The target is a bacterial DUF721 domain-containing protein.

Target sequence: MSQKGHGLAPLGHVLAGYLERSGLARKVEEASVVPAWPELVGPAIAAVTTPLRVADGVLVVAVRSSAWLMELRLMEGEILKRINAGRRSGRISRIRFVMGEG

Starting minibinder: SLEDVREVRRLKKRIGEIYRRYEEEGPGEPPRLPREDAFLVARFFARLERILRKAGQSVDLARELMADFTRYMLAGNPELAEEPREFVRRNA

A model of the two together, with the target as the first chain:
């Protein structure tokens, strides 16, 4: 019997390394845009929008006013700059504004 | 919530400290993790899952990591097997 059963790596090494290599930390940073939305866009925009989901750099936001929908689409670049300021990972590349409840 | 995000960032830092504390032990027997550290890690994964779910993202990876951690912890701390549901509930 020459088999060594199991060499578990130190617990902290496994957890820290796996979190970084699996991209889970980046996904958490990306997901953080959802709870941060009201502070990023301010009360007027927050009152007529609801962030629905974010995946692969695309944030989907429901907009309850058709007038606001057009304005928000024009502001996408500025909003993205605010979102991405200070982010080292989990950056957002697009916002898809859609009419809807939310 | 923003609270969950701040907590996940704080717990990630604490897990990094746990990592450095146990890095010196090398391969061999599973290290015995103090209950406090086990609770920190369990809370970290529970908060991760909540953040991902609220953002409409898959929680499957976070759940797999929690399951792997639970198996690792029980290998090093078999006495916790007596209360597995309470451990998970307390740290969810």
């Amino acid at each position: 019997m020459s088999q060594k059963g199991h060499g578990l790596a130190p617990l902290g090494h496994v957890l820290a390394g796996y979190l970084e290599r699996s991209g889970l930390a980046r996904k958490v940073e990306e997901a953080s845009v959802v709870p941060a939305w009201p502070e990023l866009v301010g009360p007027a925009i927050a009152a007529v929008t609801t962030p629905l989901r974010v995946a692969d750099g695309v944030l989907v936001v429901a907009v309850r006013s058709s007038a606001w929908l057009m304005e928000l689409r024009l502001m996408e670049g500025e909003i993205l700059k605010r979102i991405n300021a200070g982010r080292r990972s989990g950056r957002i590349s697009r916002i898809r504004f859609v009419m809807g409840e939310g | 919530s923003l609270e969950d995000v701040r907590e996940v960032r704080r717990l990630k830092k604490r897990i990094g400290e746990i990592y450095r504390r146990y890095e010196e032990e090398g391969p061999g027997e599973p290290p015995r993790l103090p209950r406090e550290d086990a609770f920190l890690v369990a809370r970290f994964f529970a908060r991760l899952e909540r953040i991902l779910r609220k953002a409409g993202q898959s929680v499957d990876l976070a759940r797999e990591l929690m399951a792997d951690f639970t198996r690792y912890m029980l290998a090093g701390n078999p006495e916790l097997a007596e209360e597995p549901r309470e451990f998970v509930r307390r740290n969810a």

All structures and binding outcomes here are in silico predictions, reflecting a model's assessment of the interface rather than any measurement.

The first round pairs S1I with L61S, and the design ranks worse than the start. Binder Ser1 only grazes target Pro35, whereas Leu61, on the binder's third helix, rests against target Leu24. The mutant cannot be placed on the target with confidence. Losing the leucine's hydrophobic contact is the likelier cause, though the two mutations are not separated. The starting design remains the baseline.

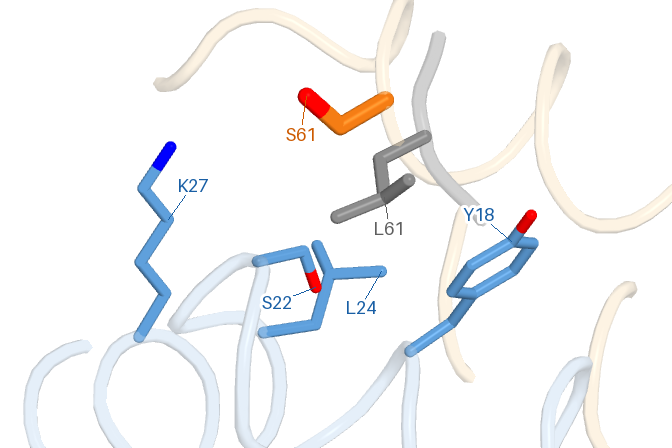
L61S, with the old side chain in gray, the new one in orange, and target Tyr18, Ser22, Leu24 and Lys27 in blue. These views use one predicted model apiece and draw its polar contacts as dashes; the text follows the consensus of the predictions, so the two can differ.

Next come L65I and T70I, both on helix 3, and together they are predicted to be beneficial. Binder Leu65 lies against target Tyr18; the isoleucine keeps that contact and also reaches target Leu19 and Leu24. Binder Ile51 and Ala62 pick up target Ala31 and Leu24, respectively, while binder Val41 loses target Leu15. Position 70 has no stable partner before or after, so a better fit at 65 is plausible but unproven. Both mutations enter the baseline.

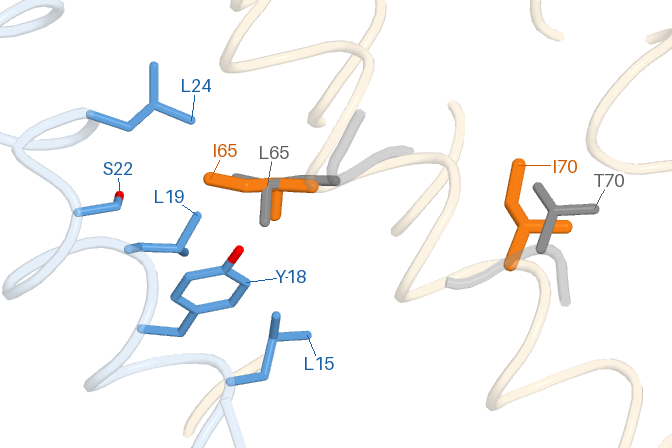
L65I and T70I, shown with target Tyr18, Leu19 and Leu24.

With L48Y, predicted affinity is far lower. Leu48, on binder helix 2, sits against target Leu24 and Val28, and with tyrosine there no reliable binding mode emerges. This aliphatic patch probably has little room for a large ring tipped with a hydroxyl. The leucine stays.

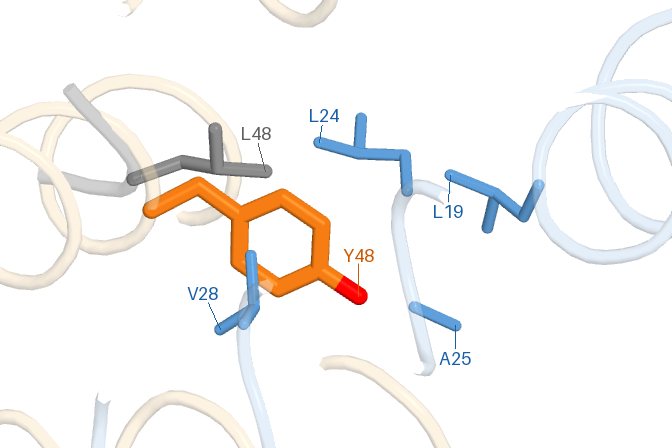
L48Y beside target Leu19, Leu24, Ala25 and Val28.

R20Q, on helix 1, is predicted to be neutral. Binder Arg20 has no persistent contact in this baseline, and the glutamine merely brushes target Val14. Little is given up or gained, and the mutation is not kept.

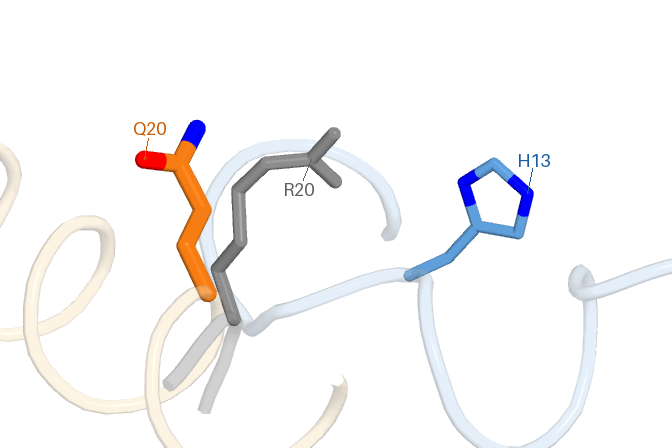
R20Q, shown with target His13.

The round combining Y22M and Y72L ranks worse. Binder position 22 makes no lasting contact with either side chain. Tyr72, on binder helix 3, hydrogen-bonds to the backbone of target Leu8 and covers target Leu8, Leu11 and Gly12. Leucine, shorter and without a hydroxyl, retains only Leu11. That probably accounts for the decline, although Y22M could contribute through the binder's fold. Both are dropped.

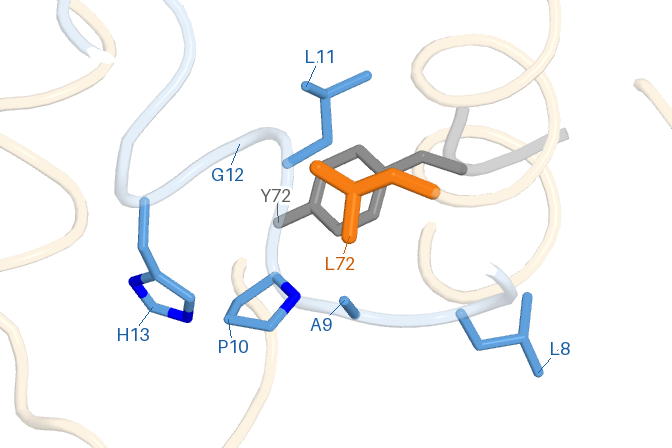
Y72L against the target stretch from Leu8 to His13.

I51N is predicted to be strongly deleterious. Ile51, on binder helix 2, meets the methyl group of target Ala31, and the asparagine variant has no well-defined position on the target. An amide here may shed water without finding hydrogen-bond partners, or it may weaken the helix. The baseline keeps isoleucine.

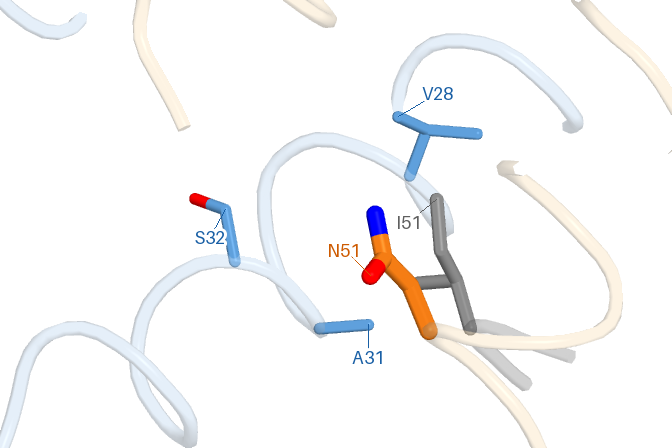
I51N near target Val28, Ala31 and Ser32.

Predicted affinity is lower with L61E. Binder Leu61 contacts target Ser22 and Leu24, and the glutamate exchanges these for a salt bridge to target Lys27. Binder Tyr19 gains target Ala16, but binder Leu52 and Ile65 lose target Val28 and Leu19, respectively. The ion pair apparently does not repay the lost packing, which would also fit the earlier result with serine. Leucine is retained.

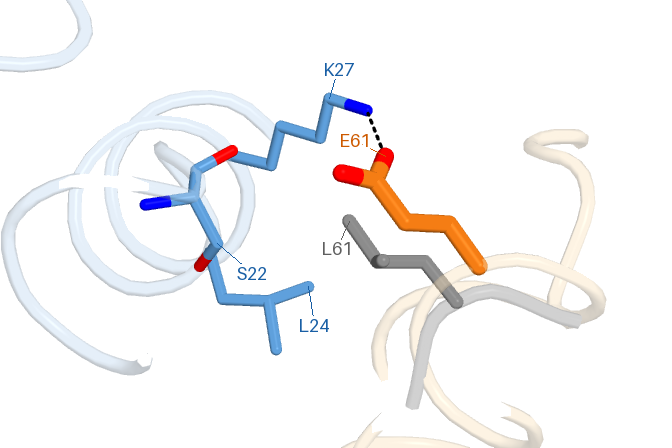
L61E with target Ser22, Leu24 and Lys27.

K12W, on helix 1, ranks better. Binder Lys12 forms a salt bridge with target Glu20, whereas the tryptophan lies across target Leu19, Leu24 and Ala25. Covering that hydrophobic patch with a broad indole seems to be worth more than the charge pair. Binder Leu61 also gains target Tyr18, while binder Ile51 and Leu52 let go of target Ala31 and Val28, respectively. This becomes the baseline.

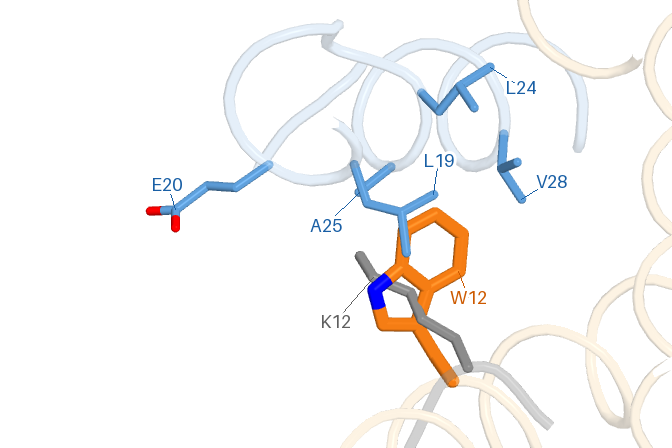
K12W among target Leu19, Glu20, Leu24 and Ala25.

Q57E leaves predicted affinity about the same. Gln57, in the loop between binder helices 2 and 3, hydrogen-bonds to target Glu30 and the backbone of target Val54. Glutamate gives up both bonds and puts a negative charge near Glu30. Binder Glu23 also loses its hydrogen bond to target His13, and binder Leu61 its contact with target Tyr18. All this looks unfavorable, so the contacts do not explain the result. Glutamine stays.

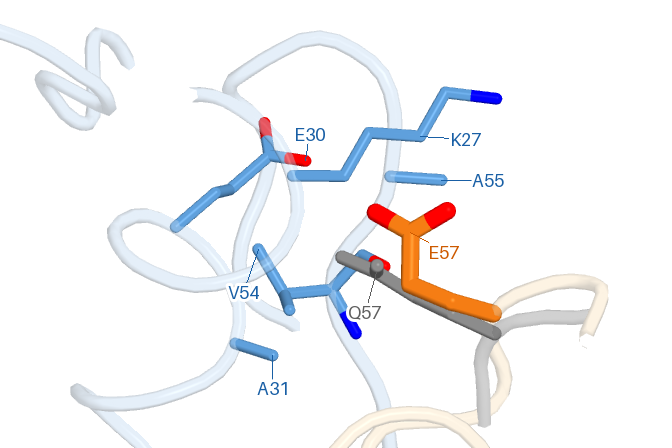
Q57E alongside target Lys27, Glu30 and Val54.

E23L and P84V arrive together, and predicted affinity is higher. Glu23, on binder helix 1, touches and hydrogen-bonds to target His13. The leucine settles instead on target Gly12, where the absence of a side chain may let a nonpolar group approach the helix closely. Binder Leu61 loses target Tyr18. Position 84, on helix 4, has no consistent target contact either way, but replacing a helical proline could help the fold, so neither mutation can take sole credit. Both are carried forward.

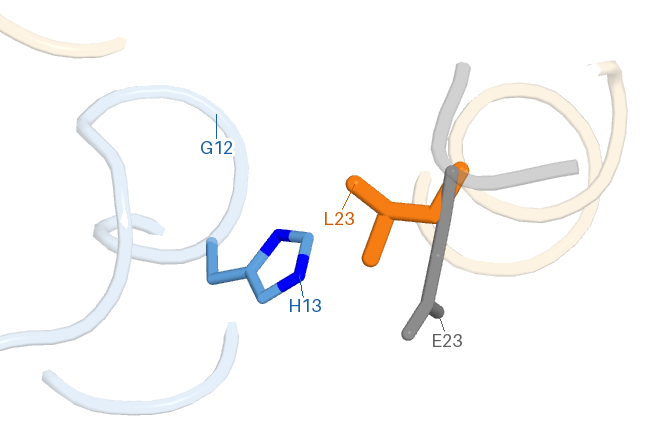
E23L next to target Gly12 and His13.

The L52S variant ranks far worse. Leu52, on binder helix 2, leans on target Lys27, presumably along its aliphatic stem, and serine holds no contact there. Binder Tyr19 and Leu23 also come away from target Gly12, at the other end of the interface, suggesting that this leucine helps seat the whole binder. The mutation is discarded.

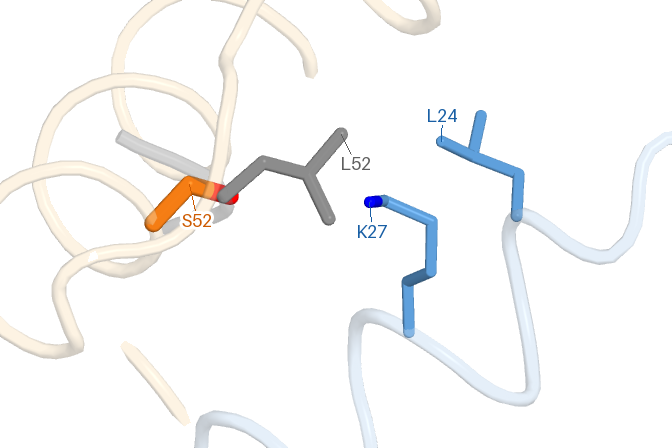
L52S, shown with target Leu24 and Lys27.

Y19F is predicted to be beneficial. On binder helix 1, either ring covers target Gly12, Leu15 and Ala16, so the differences lie nearby: binder Ile15 now meets target Leu19, binder Arg20 meets target Ala16, and binder Met73 meets target Leu15. Removing the hydroxyl may let these largely nonpolar surfaces close more snugly. Phe19 joins the baseline.

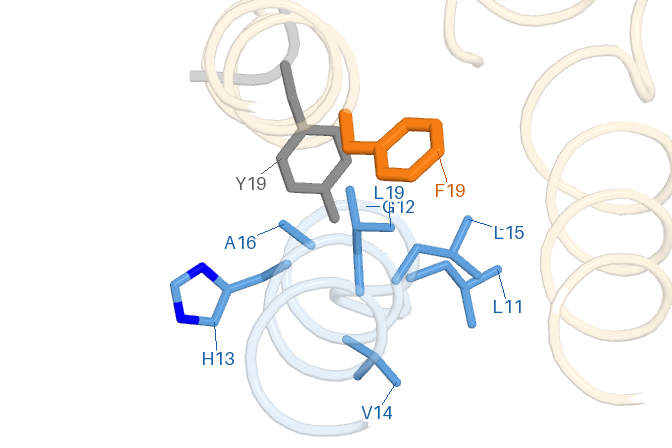
Y19F facing target Gly12, Leu15, Ala16 and Leu19.

For L2V with A55W, predicted affinity is much lower. Binder Leu2, at the start of helix 1, rests on target Pro35 and Ala36. Binder Ala55, ending helix 2, touches target Ala31 and makes a main-chain hydrogen bond with the backbone of target Val54. The double mutant yields no trustworthy model of the complex. Tryptophan probably cannot fit where the backbones approach so closely, though shortening Leu2 may also matter. Neither is kept.

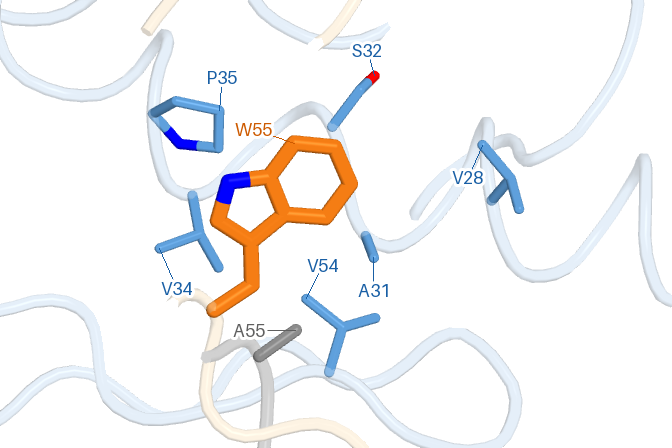
A55W amid target Ala31, Val34, Pro35 and Val54.

The reversion W12K is predicted to be strongly deleterious. Lysine recovers the salt bridge to target Glu20 but abandons target Leu19, Leu24 and Ala25. Binder Phe44, Leu48 and Ala62 gain contacts with target Leu19, Val28 and Leu24, respectively, while binder Val8 loses target Val28 and binder Met73 loses target Leu15. The rearrangement apparently cannot replace the indole, which supports the earlier reading of this site. Trp12 remains.

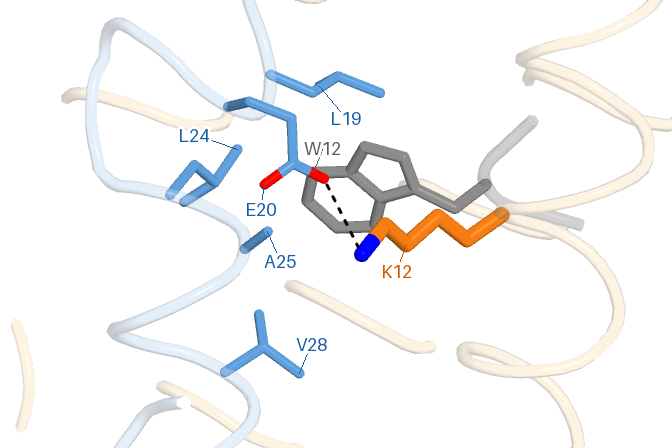
W12K with target Leu19, Glu20, Leu24 and Val28.

M73I, on helix 3, ranks about level with the baseline. Binder Met73 lies against target Leu15, which the shorter, branched isoleucine only skims. That contact seems to add little by itself, perhaps because binder Phe19 also covers the same leucine. Methionine is retained.

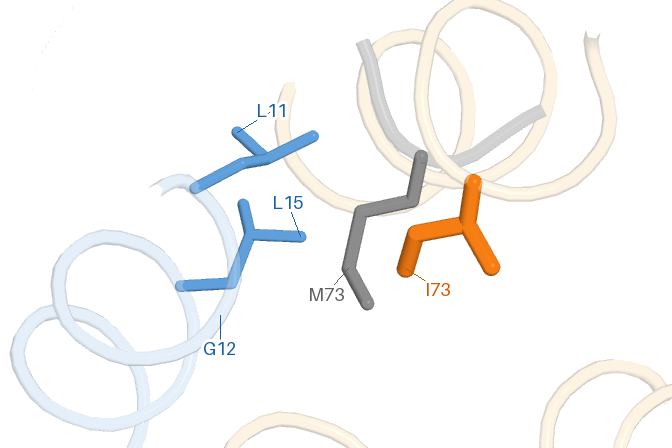
M73I near target Leu11, Gly12 and Leu15.

The charge reversal R20E is predicted to be neutral. By now binder Arg20 touches target Ala16 and forms a salt bridge with target Glu20; glutamate keeps only the alanine contact. Elsewhere, binder Glu64 gains a hydrogen bond to target Tyr18 and binder Ile65 reaches target Leu19. These may compensate, but since glutamine also changes little, charge here probably matters little. The baseline is unchanged.

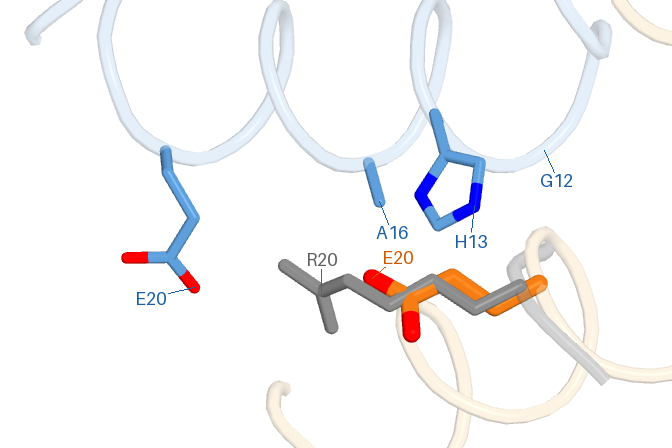
R20E, shown with target His13, Ala16 and Glu20.

The best design overall is the one established in the Y19F round, carrying K12W, Y19F, E23L, L65I, T70I and P84V. It ranks far better than the start, and its interface is predicted with confidence.

Final sequence: SLEDVREVRRLWKRIGEIFRRYLEEGPGEPPRLPREDAFLVARFFARLERILRKAGQSVDLAREIMADFIRYMLAGNPELAEEVREFVRRNA

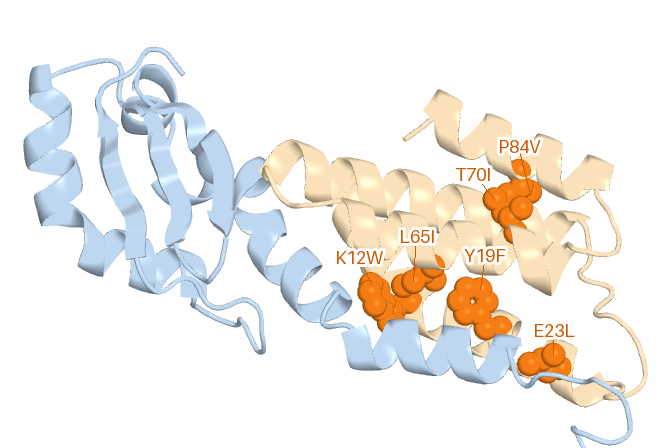
The whole final complex, with the target in pale blue, the binder in pale orange, and side chains that differ from the start as orange spheres.

The predictions favor a binder that covers the target's helical surface with well-fitted nonpolar side chains. The clearest preferences are on binder helix 1: tryptophan at 12 over target Leu19, Leu24 and Ala25, and phenylalanine at 19 over target Gly12, Leu15 and Ala16. They also favor aliphatic residues at binder positions 48, 51, 52 and 61, although Leu48 and Ile51 are tested only in earlier baselines and are not among the final contacts. Binder Leu2, Leu23, Ile65, Tyr72 and a small Ala55 beside the target backbone look useful too, but their support comes from paired mutations.

Polar contacts appear less decisive. Binder positions 20 and 57 tolerate losing theirs, and the salt bridge from binder Arg9 to target Glu29 is untested. The predictions argue against trading hydrophobic packing for a salt bridge at binder position 12 or 61, placing small polar residues at 51 or 52, and putting a large aromatic ring at 48 or, probably, 55.